Student: How does a binder grip a surface where greasy side chains lie among charges and exposed backbone? That is the problem at this site on transcription elongation factor GreA from Candidatus Jorgensenbacteria.

The target sequence is MGAETGQRKISLGDTVKIKFENGEIKSYTVVSSDKTDPGNGFISDMCPIGRAVIGATAGEKKKYTIHGKETGLEIVEIFKK

The starting nanobody is QVQLVESGGGSVQAGGSLRLSCAASGTFSKFYGVGWFRQAPGKEREGVAALSLVDGATYYADSVKGRFTVSLDNAKNTVYLQMNSLKPEDTALYYCAANRDYLEDPLSPSEYSYWGQGTQVTVSA

A model of the two together, with the target as the first chain:
Amino acid sequence: MGAETGQRKISLGDTVKIKFENGEIKSYTVVSSDKTDPGNGFISDMCPIGRAVIGATAGEKKKYTIHGKETGLEIVEIFKK
Amino acid sequence: QVQLVESGGGSVQAGGSLRLSCAASGTFSKFYGVGWFRQAPGKEREGVAALSLVDGATYYADSVKGRFTVSLDNAKNTVYLQMNSLKPEDTALYYCAANRDYLEDPLSPSEYSYWGQGTQVTVSA
């Protein structure tokens, strides 16, 4: 179920499982800036990872920049909530 | 109000090791990152090591790579700086710092809003 159907796009409140370029897999719940808890995986839709994943679907590869370097992630799975 | 308190500083001979600790009165999970900074007399404060709380990435100044390691112990809510192979030029007041907003450059002191009081590290030749 992908973004093309309009049903499986990442939006606020969703949890996303991400695979980083180094192969590590982590899960994040995307929240509004007033509800962030980054160390427990609650990240803002305004931070680089959050911006990269909002509106994306499973299987998409996205890029983001940190410390002046561009890097990538792959959306492995989306848990709507 | 979150307070950061450094400990573990002291005097050591060149080649020695020290481990600095940074404890927070609140939880570190609310921060995007935590960094260690140092300031020697007559010099500007400089970034030493930093840890991203989003993805666990670590950042080091070139002068300390391979010698210093930053880590987080979630159970103790404490960030550590393990300093090995210390040199006289590592002598400085060391600060722990944290920030609640995204950090573009984790080693830049200007991006951090929460600071500890510092702990002195002195390395004699």

Tutor: Everything said here about binding, structures and outcomes alike, is computed rather than measured. Numbering runs sequentially along each chain and follows no antibody scheme. In the starting model, the binder's CDR1 loop meets the target's Asp37 to Gly39 loop and Cys47. CDR2 reaches target Tyr28, on a strand, and His67, in another loop, while CDR3 lies against His67 and the helix residue Pro48.

Student: How does the mutant with isoleucine in place of the binder's Asp55 fare against the starting design?

Tutor: It is predicted to fare better. In CDR2, the aspartate only grazes a target patch that includes Phe20, Tyr28 and the acidic Glu24. Isoleucine rests against target Phe20 and Ile49, and its backbone hydrogen-bonds to Lys26. A nonpolar side chain probably suits this patch better than a carboxylate, which is costly to strip of water. This mutant becomes the incumbent, the design on which further substitutions are made.

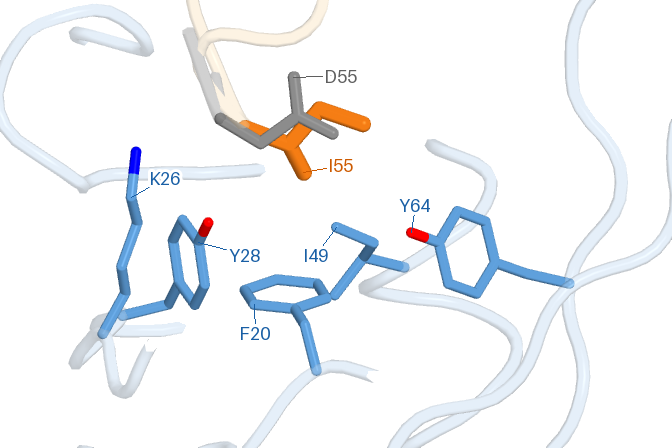
Isoleucine (orange) in place of Asp55 (gray), with target Phe20, Lys26, Tyr28, Ile49 and Tyr64 in blue. Throughout, dashed lines are the polar contacts of just the one model drawn; the text counts only contacts that most of the models share.

Student: What's the binding outcome of tyrosine in place of Ser29?

Tutor: A large predicted reduction. This CDR1 serine hydrogen-bonds to target Asp37 and lies against Gly39, backbone bonded to backbone. The mutant cannot be placed reliably on the target, so its contacts are unknown. Perhaps a ring is too bulky for such a close approach.

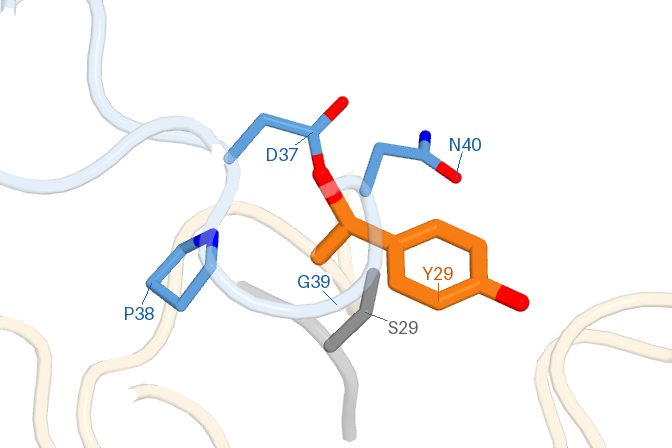
Tyrosine in place of Ser29, with target Asp37, Pro38, Gly39 and Asn40.

Student: Is binding diminished with phenylalanine in place of Tyr32?

Tutor: Yes, in the prediction it is. Tyr32, in CDR1, leans on target Pro38 and Cys47 and hydrogen-bonds to the backbone of Ser44. Phenylalanine lacks that bond and touches Cys47 and His67. Some contacts appear elsewhere, but others go, including binder Glu104's backbone bond to target His67. The hydroxyl seems to hold the ring in position.

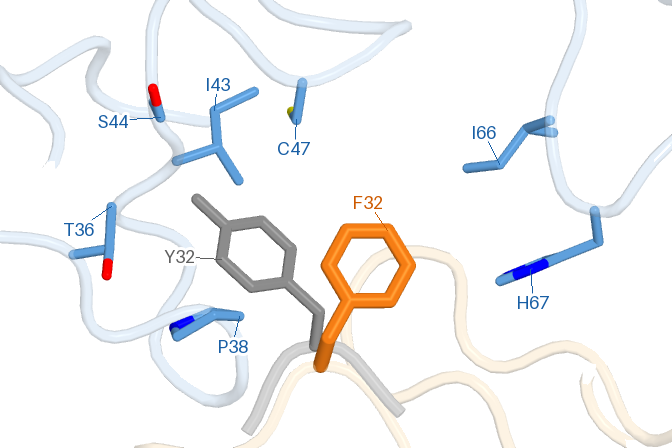
Phenylalanine in place of Tyr32, with target Pro38, Ser44, Cys47 and His67.

Student: Is binding preserved with tyrosine in place of Gly56?

Tutor: No, it's predicted to be reduced. This CDR2 glycine hardly reaches target Lys26, whereas tyrosine lies against it. The added contact doesn't explain the loss, though it shows that touching more of the target need not help.

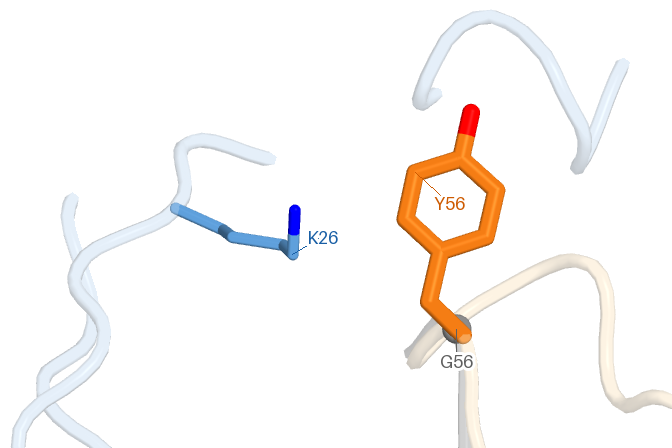
Tyrosine in place of Gly56, with target Lys26.

Student: How does the mutant with glutamate in place of Gly56 and phenylalanine in place of Leu107 compare with the incumbent?

Tutor: It fares worse in the model. Glu56 forms a salt bridge with target Lys26, but in CDR3 the phenylalanine gives up leucine's contact with target His67 and finds no lasting replacement. That loss may outweigh the new charge pair, though the two effects cannot be separated.

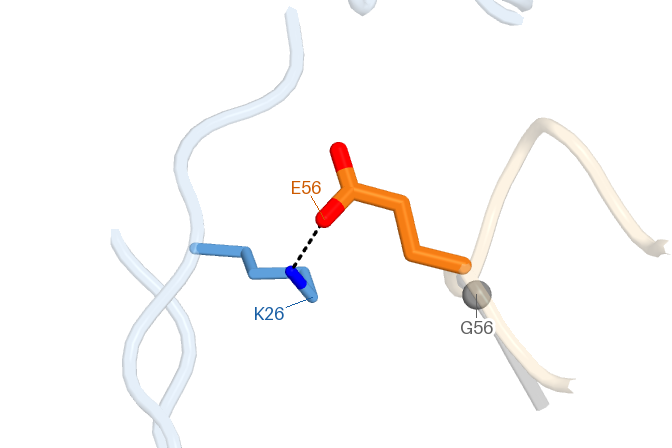
Glutamate in place of Gly56, with target Lys26.

Student: What comes of alanine in place of Val54 together with asparagine in place of Asp105?

Tutor: A reduction in computed binding. Alanine, in CDR2, keeps the backbone hydrogen bond to target Tyr28 but loses valine's packing against Tyr28 and Ile43. In CDR3, aspartate hydrogen-bonds to target His67, which asparagine merely brushes, and binder Leu107 also leaves that histidine. Either substitution could be responsible.

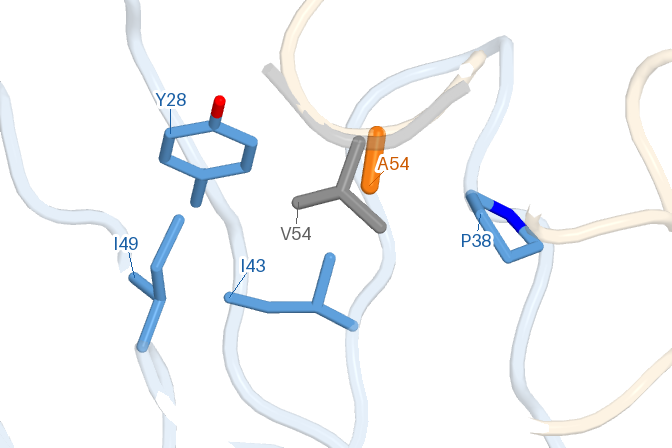
Alanine in place of Val54, with target Tyr28, Pro38, Ile43 and Ile49.

Student: Is binding diminished with arginine in place of Lys30 and aspartate in place of Gly56?

Tutor: No, it is predicted to be enhanced, and both substitutions pass into the incumbent. In CDR1, arginine lies against target Asp37 as lysine does, while Asp56 gains a salt bridge to target Lys26. CDR2 also resettles: Ser52 engages target His67 and Ile55 trades target Phe20 for Ile66, while Val54 loses its packing. The salt bridge is a plausible contributor, but the glutamate mutant has one too, and neither substitution here is tested alone.

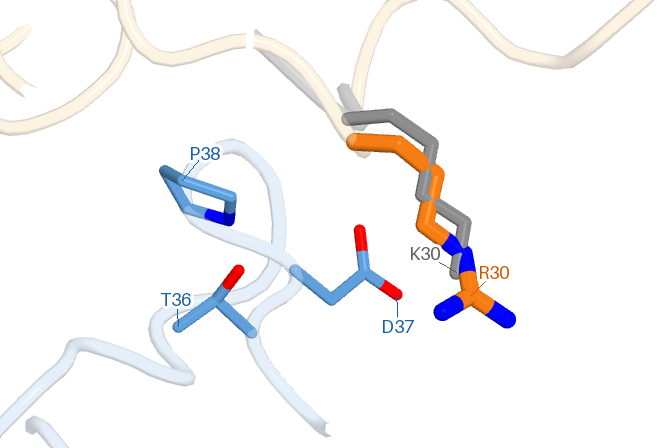
Arginine in place of Lys30, with target Thr36, Asp37 and Pro38.

Student: Is binding preserved with isoleucine in place of Val54?

Tutor: Preserved and improved, by prediction. Valine at this stage offers only its backbone bond to target Tyr28. Isoleucine keeps that and reaches target Ile43, Cys47, Ile49 and Ile66, so one extra carbon apparently helps fill a hydrophobic hollow. This mutant is now the incumbent.

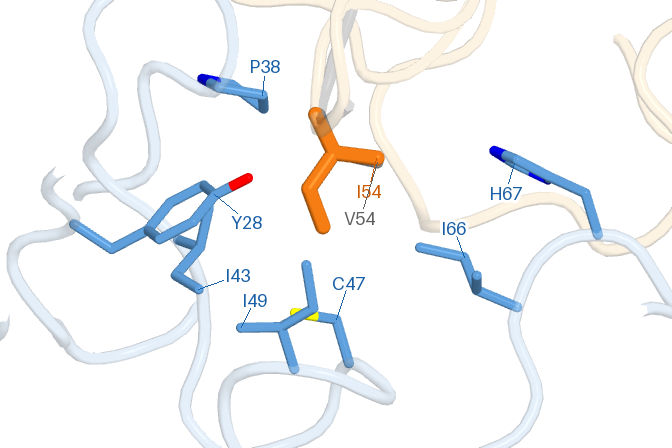
Isoleucine in place of Val54, with target Tyr28, Ile43, Cys47, Ile49 and Ile66.

Student: How does tryptophan in place of Tyr59 fare?

Tutor: Far worse, the prediction says. Either ring at this CDR2 position rests on target His67. With tryptophan, however, binder Ser52 loses its hold on that histidine, and Ile54 exchanges target Cys47 for Pro38. The larger ring may push its neighbours out of position.

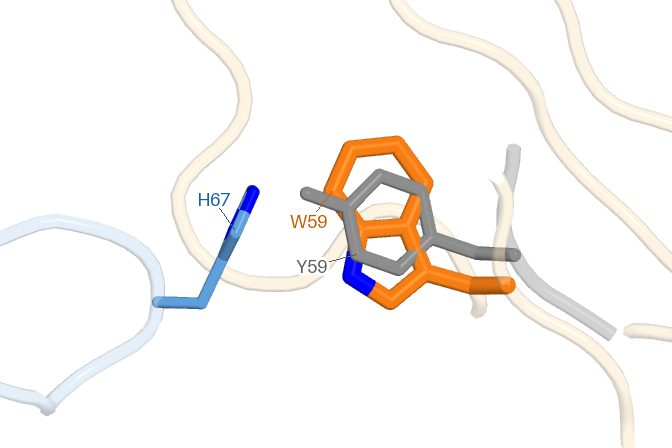
Tryptophan in place of Tyr59, with target His67.

Student: What's the outcome of aspartate in place of Ile55?

Tutor: A large reduction in predicted binding. Isoleucine sits against target Ile66 and His67, while aspartate scarcely meets Ile66. Binder Tyr59 gains a hydrogen bond to His67, but Ser52 lets go of it and Ile54 loses target Cys47. Nonpolar packing at position 55 seems to support the surrounding loop.

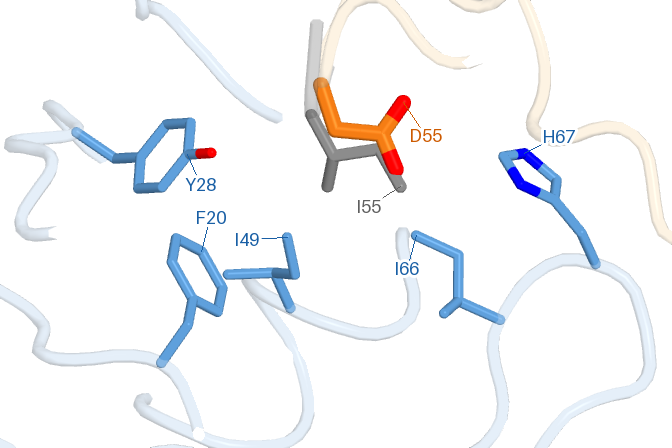
Aspartate in place of Ile55, with target Phe20, Ile49, Ile66 and His67.

Student: Is binding diminished when lysine in place of Arg30 accompanies aspartate in place of Ile55?

Tutor: Yes, greatly diminished in the model. Lysine makes a salt bridge with target Asp37, which arginine only touches. Yet Asp55 again forfeits isoleucine's packing, and the same Ser52 and Ile54 contacts vanish. Since aspartate alone causes a large drop, it is probably the main cause here.

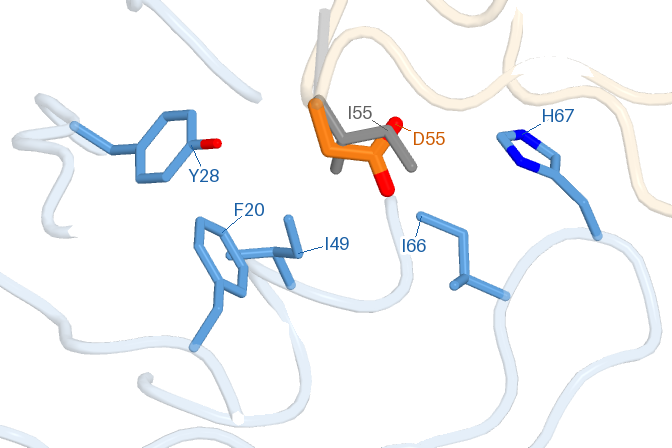
Aspartate in place of Ile55 in the double mutant, with target Tyr28, Ile66 and His67.

Student: Is binding preserved with serine in place of Tyr32?

Tutor: No, it's expected to fall sharply. No dependable arrangement of the complex emerges. Serine retains a hydroxyl, but is presumably too short to reach the backbone of target Ser44 or cover Pro38 and Cys47. Taken with the phenylalanine mutant, this suggests that both ring and hydroxyl matter.

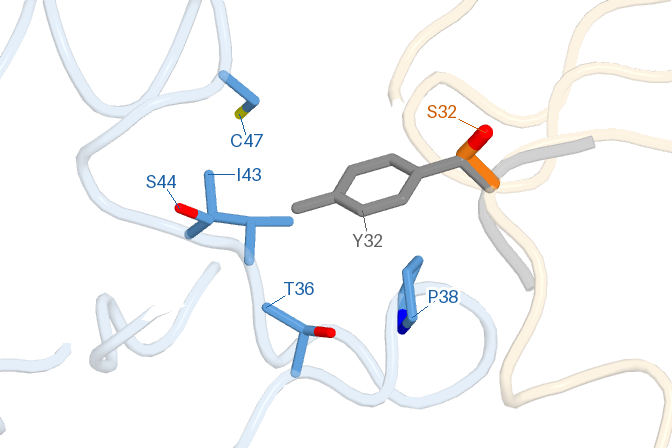
Serine in place of Tyr32, with target Pro38, Ile43, Ser44 and Cys47.

Student: How does isoleucine in place of the binder's Phe28 fare?

Tutor: About equally, as modelled. Neither side chain at this CDR1 position keeps a steady contact with the target, which may explain the tolerance. Binder Glu104 stops resting on target His67 at little apparent cost. The incumbent keeps its phenylalanine.

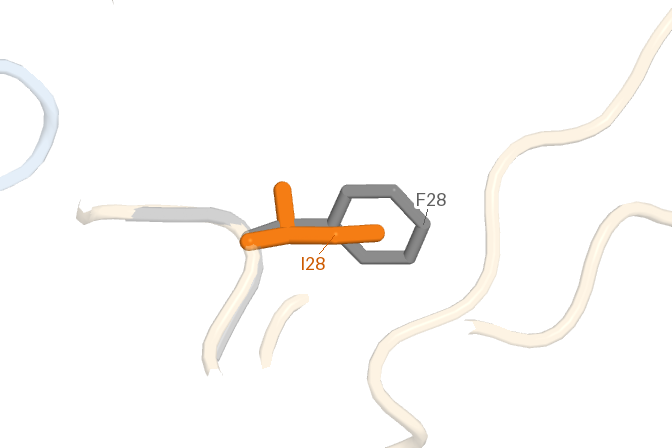
Isoleucine in place of binder Phe28, with no target residue near enough to draw.

Student: What's the outcome of valine in place of Ile54 plus glycine in place of Ser113?

Tutor: A large computed reduction. Valine retains the backbone bond to target Tyr28 but leaves the hydrophobic hollow, and binder Glu104 loses contacts with target His67 and Gly68. Position 113, in CDR3, has no stable contact either way. The earlier single substitution implicates valine, although glycine could add to the damage by loosening CDR3.

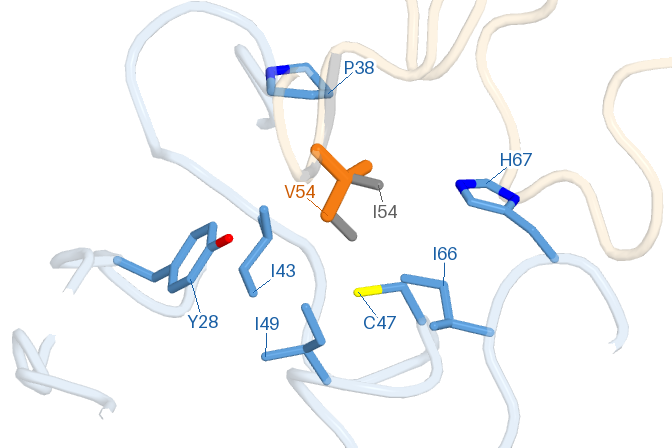
Valine in place of Ile54, with target Tyr28, Ile43, Cys47, Ile49 and Ile66.

Student: Is binding diminished with arginine in place of Ser29?

Tutor: Yes, the predicted loss is large. Arginine keeps the backbone pairing with target Gly39 and even adds a bond to that residue, but serine's hydrogen bonds to target Asp37 and Asn40 disappear. No salt bridge to Asp37 replaces them. As with tyrosine, the likely lesson is that this spot suits a small polar group.

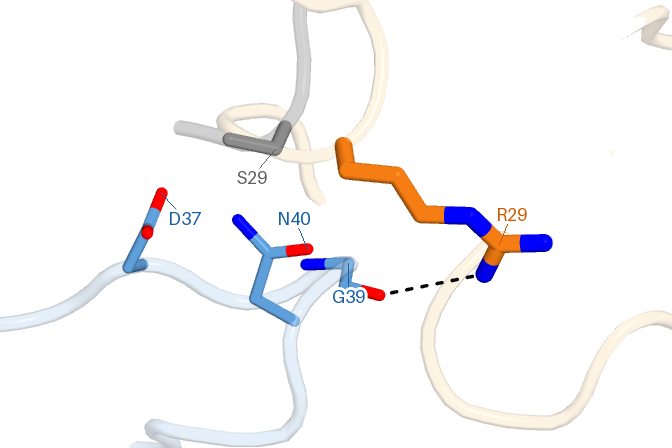
Arginine in place of Ser29, with target Asp37, Gly39 and Asn40.

Student: Is binding preserved with histidine in place of Ser52?

Tutor: No, it's much reduced in the prediction. The CDR2 serine nestles against target His67 and hydrogen-bonds to it. The mutant yields no trustworthy binding geometry, so crowding between the two histidine rings is only a guess.

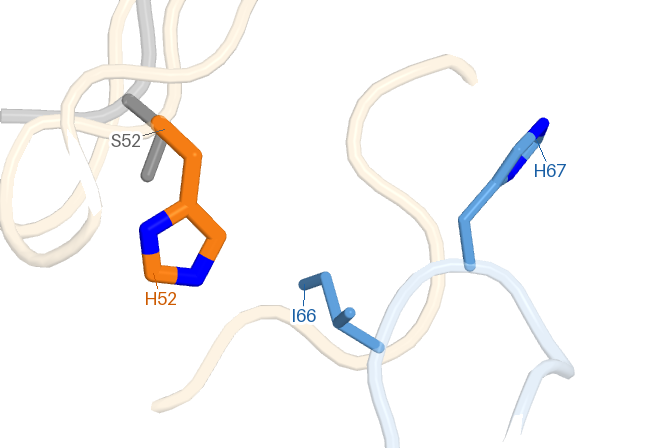
Histidine in place of Ser52, with target Ile66 and His67.

Student: How does isoleucine in place of Tyr102 compare with the incumbent?

Tutor: It is predicted to fare far worse. This CDR3 tyrosine spans target Cys47, Pro48, Ile66 and His67, and hydrogen-bonds to the His67 backbone. Isoleucine loses that bond and Cys47, while binder Ile54 and Glu104 also shed contacts. Greasiness alone seems no substitute for tyrosine's reach and hydroxyl.

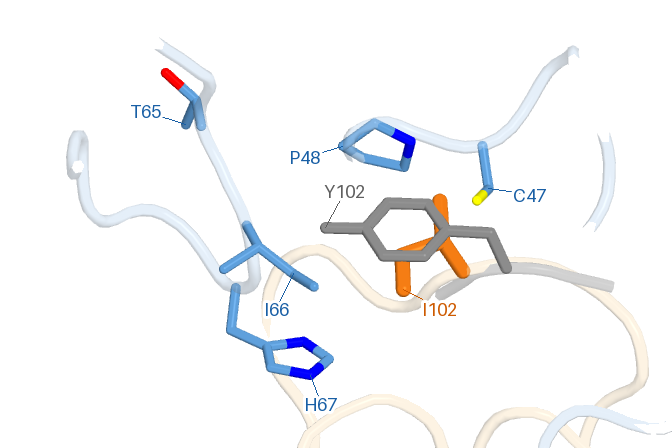
Isoleucine in place of Tyr102, with target Cys47, Pro48, Ile66 and His67.

Student: What's the outcome of aspartate in place of Ile55 with threonine in place of Leu107?

Tutor: A large reduction in modelled binding. Neither residue at binder position 107 holds the target steadily now, and Asp55 only skims the nonpolar patch. Binder Ser52 loses target His67, Tyr102 loses target Ile66, and Asp56 comes near the like charge of target Glu24. Aspartate at 55 is probably enough to explain the result.

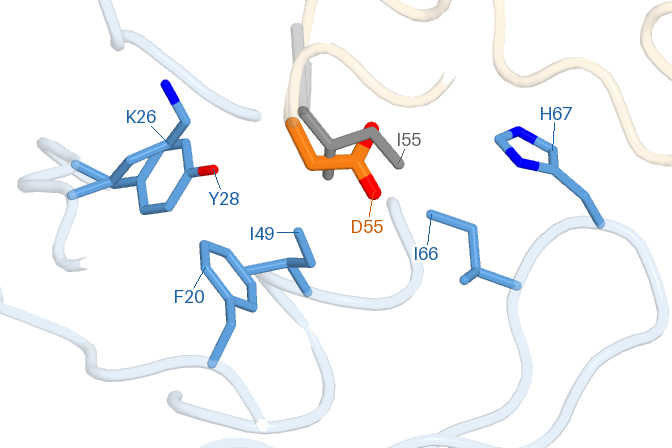
Aspartate in place of Ile55, with target Phe20, Lys26, Tyr28, Ile49, Ile66 and His67.

Student: Which design comes out best overall?

Tutor: The incumbent with arginine in place of Lys30, isoleucine in place of both Val54 and Asp55, and aspartate in place of Gly56. It is predicted to bind far better than the starting nanobody, and its interface is modelled with confidence.

Its sequence is QVQLVESGGGSVQAGGSLRLSCAASGTFSRFYGVGWFRQAPGKEREGVAALSLIIDATYYADSVKGRFTVSLDNAKNTVYLQMNSLKPEDTALYYCAANRDYLEDPLSPSEYSYWGQGTQVTVSA

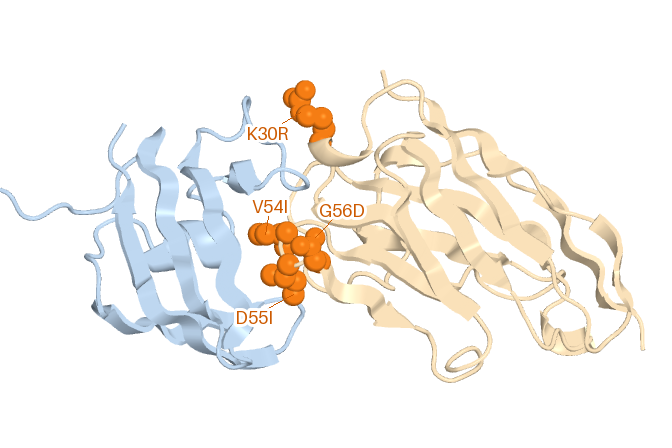
The whole final complex, with the target pale blue, the binder pale orange and the side chains that differ from the start as orange spheres.

Student: So what does this target want from a binder?

Tutor: The predictions favor a nonpolar centre surrounded by well-placed hydrogen bonds. Isoleucine at binder position 54 fills the hollow formed by target Ile43, Cys47, Ile49 and Ile66, and isoleucine at 55 covers Ile66 and His67. Tyrosines at 32 and 102 each combine packing with a bond to the target's backbone. Small serines suit position 29, beside target Asp37 and Asn40, and position 52, beside target His67, a residue also held by binder Tyr59, Leu103, Glu104 and Pro106. Binder Arg30 and Asp56 are favored as a pair, with their separate shares unknown.

The predictions argue against aspartate at 55, shorter side chains at 54, bulk at 29 or 52, tyrosine at 56, tryptophan at 59, and giving up the tyrosine at 32 or 102. They also suggest that a new salt bridge is a poor trade for lost packing.